# Designing a minibinder against an HPr phosphocarrier

The target is an HPr family phosphocarrier protein from Eubacteriales, and the starting design is a helical minibinder of 94 residues. All structures and binding effects described here are computed rather than measured.

Target sequence: MVCQKVKIKNPAGLHLRPAGKLCDEAIKYKSKISFQRGTMITNVKSLLSVLAAGIKYNDEIEFVCEGEDEEEALAGIVLVIQNGLGE

Starting binder: SEARLMAIVMKGLTALVKEVAATADPALIAELNRAIKVLQPYLKGKSGELGKAMDRLTKAFKKYAAKPGSKKFGKELEKEDKKLEKKVLAFFSQ

Backbone model:
Amino acid sequence: MVCQKVKIKNPAGLHLRPAGKLCDEAIKYKSKISFQRGTMITNVKSLLSVLAAGIKYNDEIEFVCEGEDEEEALAGIVLVIQNGLGE
Amino acid sequence: SEARLMAIVMKGLTALVKEVAATADPALIAELNRAIKVLQPYLKGKSGELGKAMDRLTKAFKKYAAKPGSKKFGKELEKEDKKLEKKVLAFFSQ
Repeated sequence: MVCQKVKIKNPAGLHLRPAGKLCDEAIKYKSKISFQRGTMITNVKSLLSVLAAGIKYNDEIEFVCEGEDEEEALAGIVLVIQNGLGE
Repeated sequence: SEARLMAIVMKGLTALVKEVAATADPALIAELNRAIKVLQPYLKGKSGELGKAMDRLTKAFKKYAAKPGSKKFGKELEKEDKKLEKKVLAFFSQ
């Protein structure tokens, strides 16, 4: 299990398009990939769940990856977020 | 594409609706409420027809949430989800 806190800098948060890019990256990995904000845990491989989380600009969320490729999964997720999720 | 993303979203919504109707799990009910709140303004912004279909789903959800586990309201919720899915897929396939 590996985890990292990430701040979301997308101006409209994780709306449909950046949420889609995040989900597209997440499904590449065998690991379970989730993020936490407070007590809410969100499955990153579920586009609906990512949208329903209501993540806004400047929200800080903690990604948690667990599985055989957990380090690669976390690194890939962080990279696509740092690259702006297509924005 | 937006069509591809919406197809994925609608599949997720249908799966969530079915699980809510089957289990009445309070956490899943809360997740469905959040999903409806996010989707309603987005779909209404695309077309009035989608907005109305979303309003019907919202009404069915509120009835179910007031009586969690109701077979009647669970079936109604699934019915409105199916109607919404058909309209969403038709709208984005044009």

The binder lays its first two helices across a hydrophobic patch formed by the target's Leu16, Leu47, Leu48, Leu51 and Ala52. Alongside it, binder Arg4 forms a salt bridge with target Asp24, and binder Glu31 hydrogen-bonds to target Ser49. Mutations are always in the binder. Each mutant is made from, and compared with, the best design so far, called the incumbent.

1. Arg4Tyr/Tyr42Arg replaces the helix 1 arginine paired with target Asp24 and the helix 2 tyrosine resting on target Leu16. The predicted loss is large. Neither new side chain can be placed reliably, and the lost charge pair, the lost ring or both could be responsible.

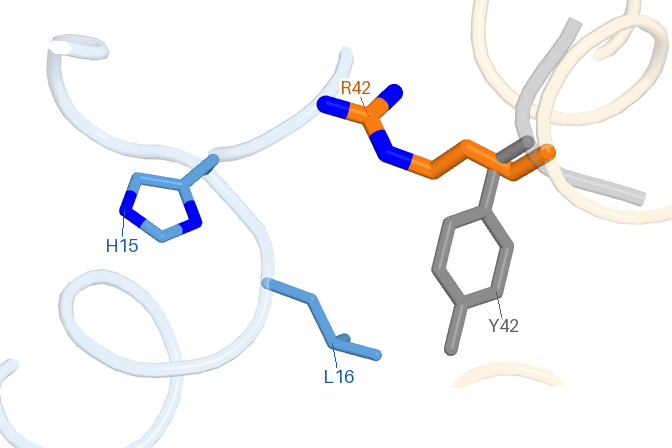
Tyr42Arg near target His15 and Leu16, with the old side chain gray, the new one orange and target residues blue. Here and below, any dashes link polar atoms that lie close in one sampled model; the text follows the consensus of the predictions, so the two can differ.

2. Ala35Tyr/Leu39Val alters helix 2, where the alanine sits against target Leu48 and the leucine only grazes it. The modelled interface deteriorates sharply, leaving no dependable binding arrangement. Tyrosine may be too big for the alanine's space, though its effect is not isolated.

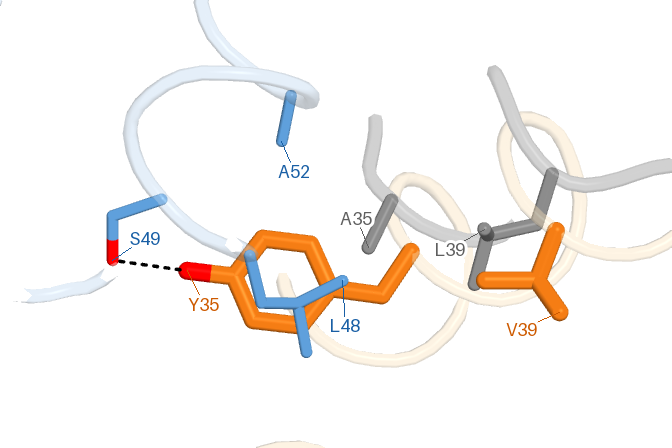
Ala35Tyr/Leu39Val with target Leu48, Ser49 and Ala52.

3. Leu5Tyr/Val9Lys changes two helix 1 residues that touch target Leu47, with Leu5 also reaching target Leu16. The pair is predicted to diminish binding greatly. The binder's placement becomes uncertain, plausibly because a bulky ring and a charge suit these leucines poorly.

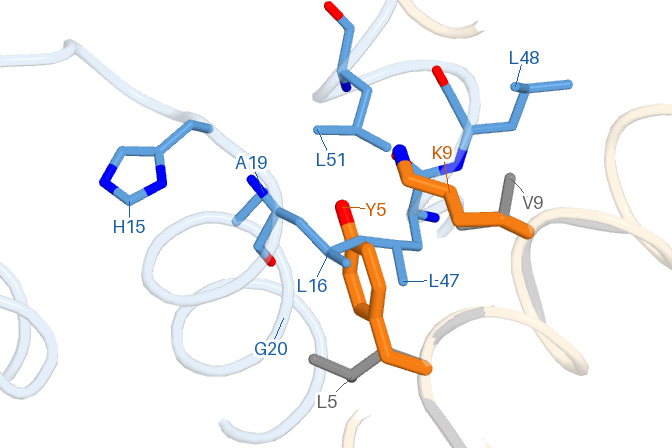
Leu5Tyr/Val9Lys laid onto the earlier design's pose, with target residues including Leu16, Leu47 and Leu51.

4. Arg34Gln swaps out the helix 2 arginine lying against target Met40. This is predicted to boost binding, and the mutant becomes the incumbent. The glutamine just brushes target Ala52, while binder Val9 gains contact with target Leu51. A subtle reseating may be the cause, since glutamine's own contacts explain little.

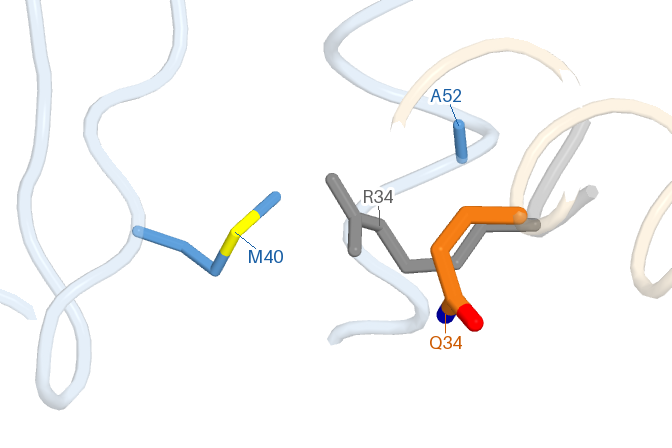
Arg34Gln with target Met40 and Ala52.

5. Gly12Glu/Gln34Arg replaces a helix 1 glycine that scarcely reaches target Leu48 and returns the glutamine near target Ala52 to arginine. The modelled interface improves, and this new incumbent differs from the start only by Gly12Glu. Glu12 nestles against target Ser46 and Leu48, hydrogen-bonding to Ser46 and the backbone of Leu47 and Leu48. Arg34 regains target Met40, and Val9 loses target Leu51. The glutamate probably drives the gain, as a carboxylate is well suited to accepting hydrogen bonds from exposed backbone amides at the start of a helix.

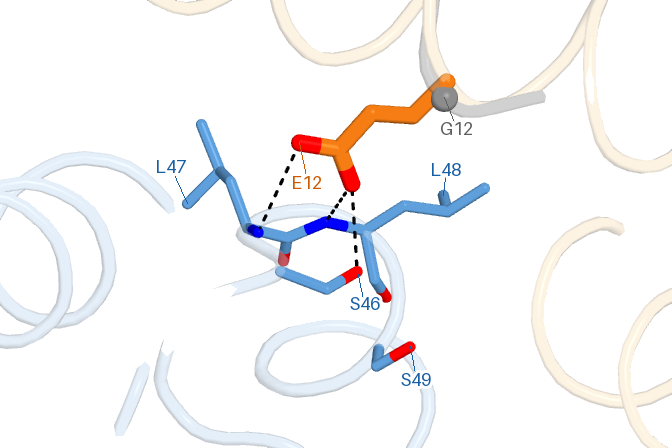
Gly12Glu with target Ser46, Leu47, Leu48 and Ser49.

6. Leu5Lys/Glu12Lys puts lysines in place of the leucine, now touching target Leu16, Gly20 and Leu47, and the glutamate bonded around target Ser46. A large predicted loss follows, with no trustworthy docking. Lysine cannot accept the glutamate's hydrogen bonds, and a charge among the target's leucines probably adds to the cost.

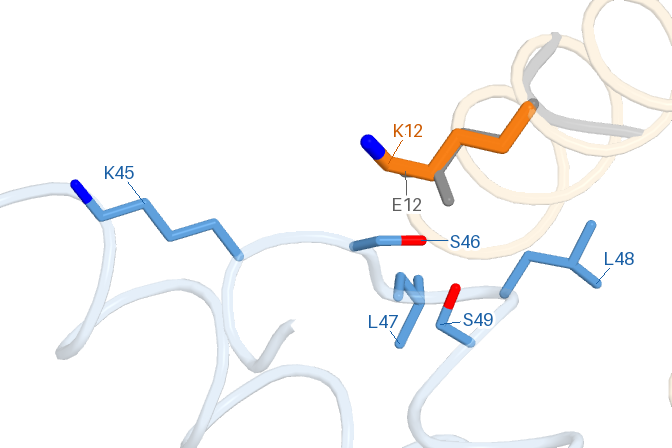
Glu12Lys laid onto the earlier design's pose, beside target Lys45 through Ser49.

7. Leu13His/Ala35Gly changes residues on helices 1 and 2 that both lean on target Leu48. The mutant is predicted to bind far more weakly. Both replacements merely skim Leu48, with Gly35 also grazing target Ala52, although binder Leu39 now packs against Leu48. Thinner hydrophobic cover on that target leucine is a likely cause.

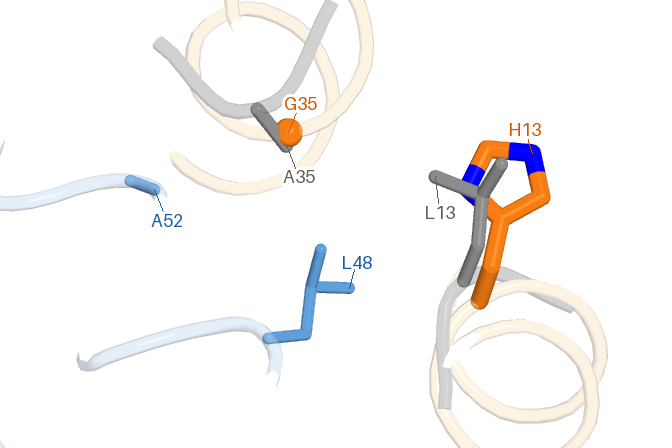
Leu13His/Ala35Gly with target Leu48 and Ala52.

8. Leu13Met changes only the helix 1 leucine beside target Leu48. Predicted binding is essentially unchanged, so the incumbent stays. Methionine keeps the contact, suggesting that another hydrophobic side chain of similar size can do this job.

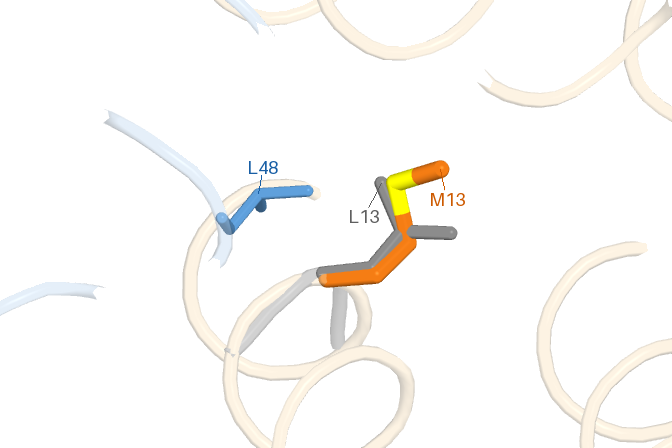
Leu13Met with target Leu48.

9. Leu5Asp places an acid where leucine meets target Leu16, Gly20 and Leu47. The modelled interface deteriorates badly. Aspartate still reaches both leucines but loses Gly20, and holding a carboxylate against nonpolar side chains, away from water, is probably costly.

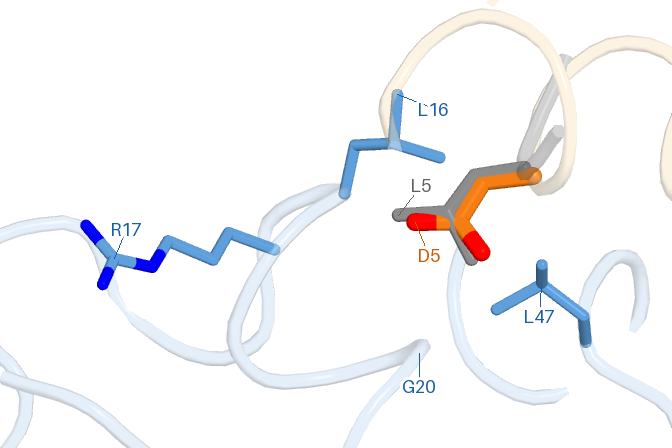
Leu5Asp with target Leu16, Arg17, Gly20 and Leu47.

10. Leu5Ala trims the same leucine, which spans target Leu16, Gly20 and Leu47, to a methyl group. The predicted loss is again large. Alanine retains only Leu16, so being nonpolar seems insufficient without the reach to fill the site.

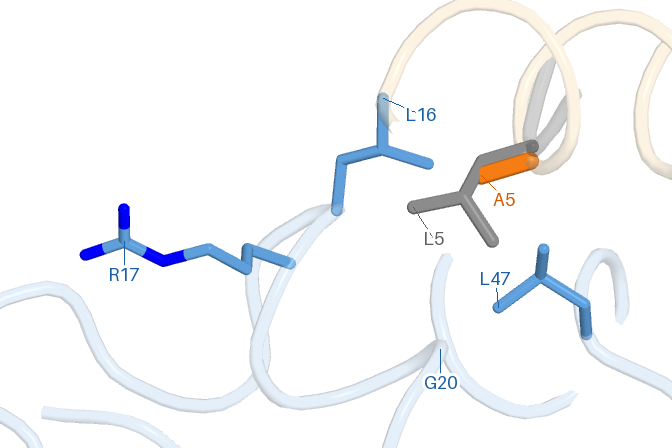
Leu5Ala with target Leu16, Arg17, Gly20 and Leu47.

11. Glu12Gly/Leu89Ile removes the glutamate bonded to target Ser46 and the adjoining backbone, and alters a helix 4 leucine with no consistent target contact. This is predicted to diminish binding sharply. Gly12 hardly reaches target Leu48 and Ile89 stays unengaged, which points to the missing hydrogen bonds as the likely cause.

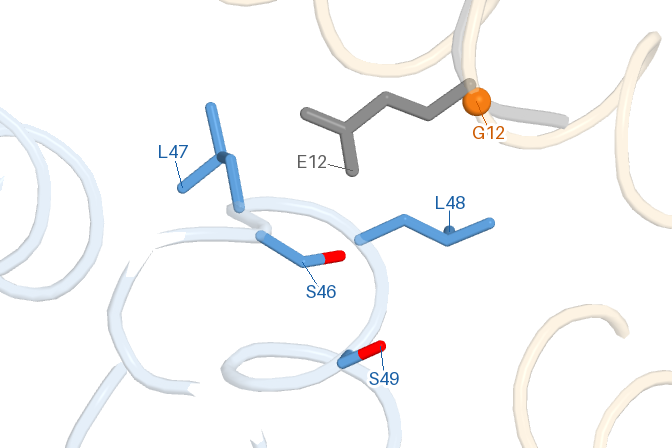
Glu12Gly with target Ser46, Leu47, Leu48 and Ser49.

12. Ala35Leu enlarges the small helix 2 residue set against target Leu48. The mutant is predicted to bind much more weakly, and its position on the target is unclear. The surfaces probably meet too closely here to admit a leucine, however suitable its hydrophobicity.

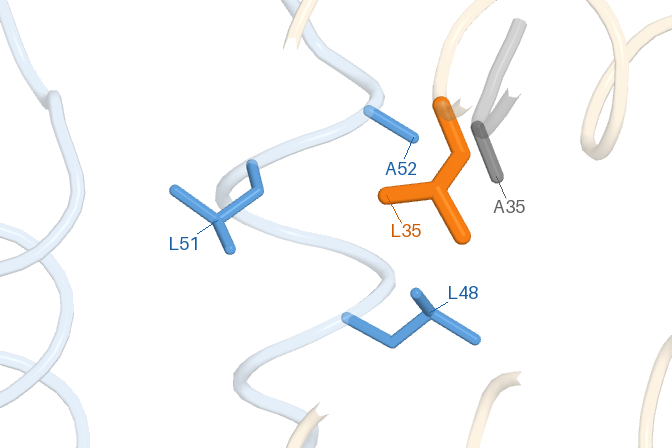
Ala35Leu with target Leu48, Leu51 and Ala52.

13. Met6Phe/Ala35Gly changes the helix 1 methionine on target Leu16 and the alanine on target Leu48. Predicted binding holds about level, and neither mutation is carried forward. Phe6 keeps Leu16, while Gly35 only brushes target Leu48 and Ala52. Binder Leu39 settles against Leu48 and binder Tyr42 hydrogen-bonds to the Leu16 backbone, perhaps compensating. This makes Leu13His the likelier culprit in mutant 7, unless Phe6 is masking a cost of glycine.

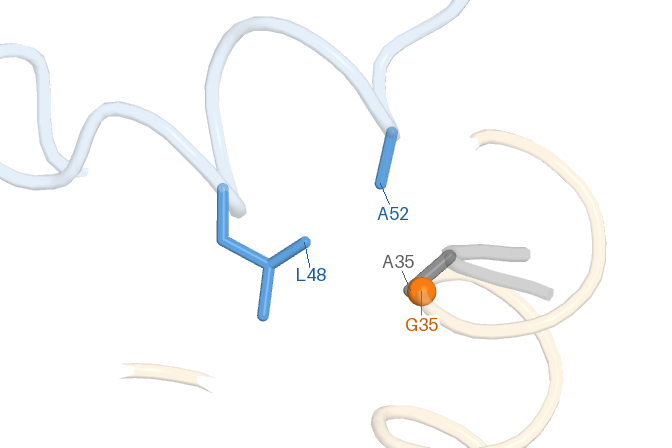
Ala35Gly with target Leu48 and Ala52.

14. Leu5Phe/Leu39Met replaces the leucine contacting target Leu16, Gly20 and Leu47, and the one at the fringe of target Leu48. The modelled interface deteriorates severely. Phe5 keeps the old contacts and adds target Arg17, while Met39 remains marginal. The contacts do not explain the loss, though a rigid ring may fit the site poorly.

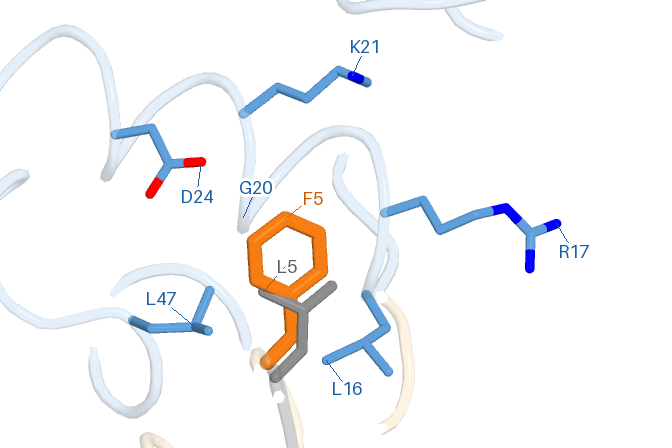
Leu5Phe with target residues including Leu16, Arg17, Gly20 and Leu47.

15. Arg4Lys/Glu12Phe alters both the salt bridge partner of target Asp24 and the glutamate bonded around target Ser46. The result is a large predicted loss, without a reliable bound structure. Lysine preserves the positive charge, whereas phenylalanine cannot make the glutamate's hydrogen bonds, so Glu12Phe is the stronger suspect, although both may contribute.

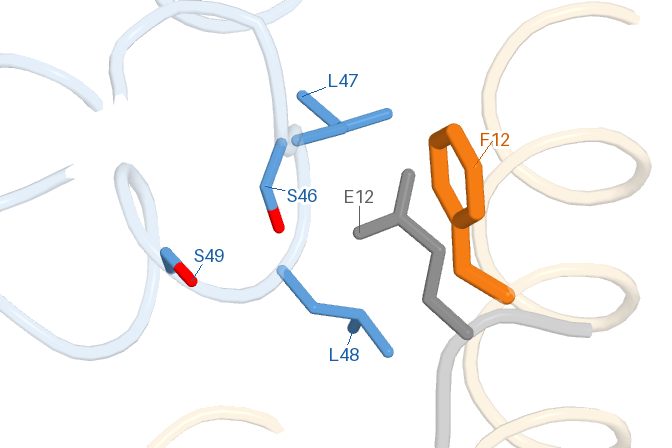
Glu12Phe with target Ser46, Leu47, Leu48 and Ser49.

16. Glu31Ala shortens the helix 2 glutamate that hydrogen-bonds to target Ser49. It is predicted to diminish binding, clearly but less severely than the earlier losses. Alanine makes no lasting target contact, suggesting that the bond gives useful support.

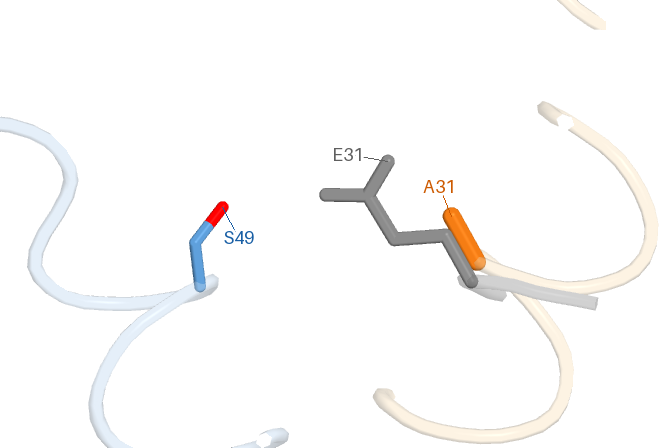
Glu31Ala with target Ser49.

17. Glu12Val changes only the glutamate that holds target Ser46 and the backbone of Leu47 and Leu48. The mutant is predicted to bind far more weakly, and no convincing placement emerges. Despite the neighbouring leucines, this spot appears to need a hydrogen bond acceptor more than a hydrophobic group.

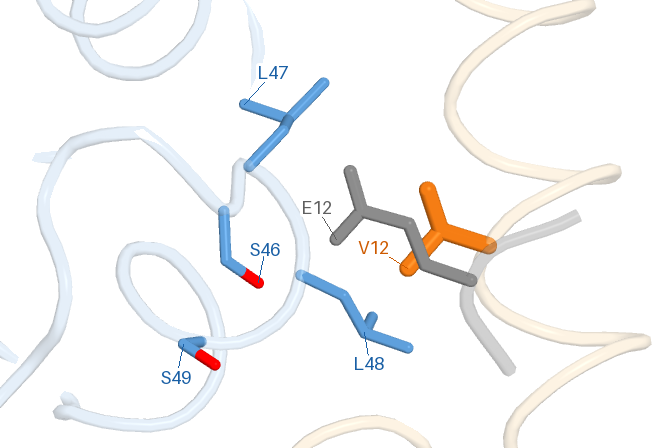
Glu12Val with target Ser46, Leu47, Leu48 and Ser49.

18. Arg4Tyr, this time alone, replaces the arginine paired with target Asp24. The predicted loss is large. Tyr4 finds no stable partner, and binder Tyr42 loses target Leu16, although binder Leu5 picks up target Arg17. The salt bridge may help seat the binder as well as attract it.

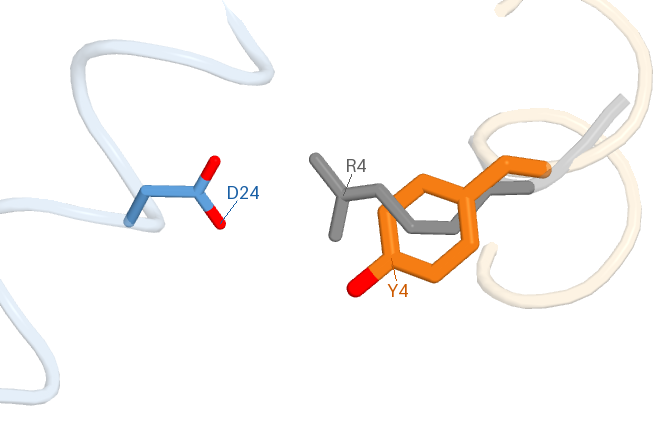
Arg4Tyr with target Asp24.

19. Leu5Met/Ile8Tyr changes two helix 1 residues that share target Leu47, the leucine also touching target Leu16 and Gly20. The modelled interface deteriorates greatly. Met5 keeps those contacts and adds target Arg17, while Tyr8 touches target Cys23 and Leu47 and hydrogen-bonds to the backbone of target Lys45. These contacts leave the loss unexplained, though extra bulk could disturb the fit.

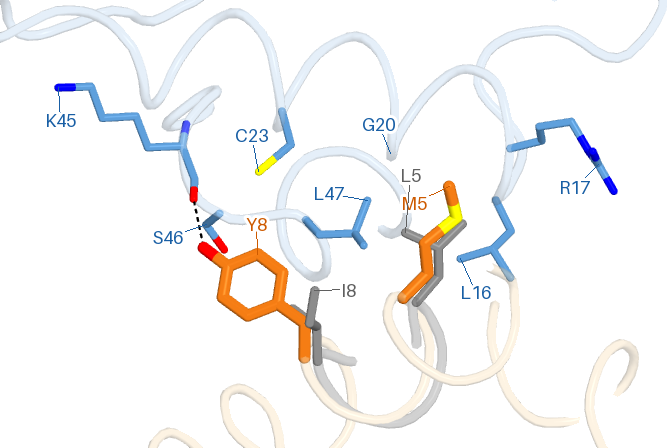
Leu5Met/Ile8Tyr with target residues including Leu16, Arg17, Cys23, Lys45 and Leu47.

The best design overall is mutant 5, whose only net change is Gly12Glu. It is predicted to bind far more tightly than the start, and its interface is modelled with confidence.

Final binder: SEARLMAIVMKELTALVKEVAATADPALIAELNRAIKVLQPYLKGKSGELGKAMDRLTKAFKKYAAKPGSKKFGKELEKEDKKLEKKVLAFFSQ

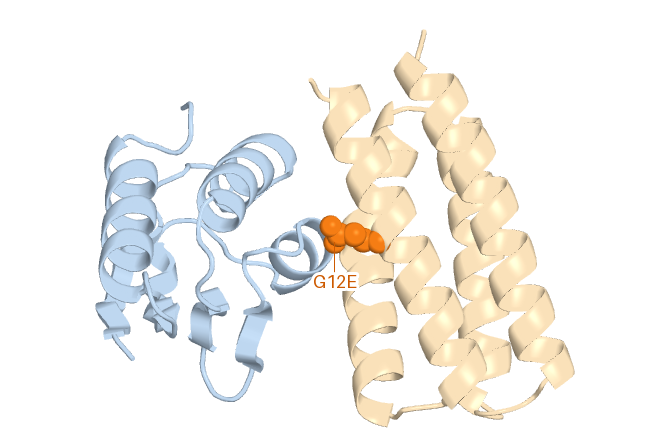
The final complex, with the target pale blue, the binder pale orange and the Gly12Glu side chain as orange spheres.

Against this target, the predictions favor a close hydrophobic fit secured by polar anchors. The anchors are binder Glu12, accepting hydrogen bonds from target Ser46 and the Leu47 and Leu48 backbone, and binder Arg4, pairing with target Asp24, with support from Glu31 at target Ser49. For the fit, they favor leucine at binder position 5, leucine or methionine at 13, and a small residue such as alanine at 35. Position 34 need not be arginine, since glutamine gives a predicted gain, though it is untested alongside Glu12.

The predictions argue against removing the anchors, shrinking or charging position 5, and enlarging position 35. Larger residues at position 5 also fare poorly, although they appear only alongside other mutations, and they show that extra contacts need not mean tighter predicted binding.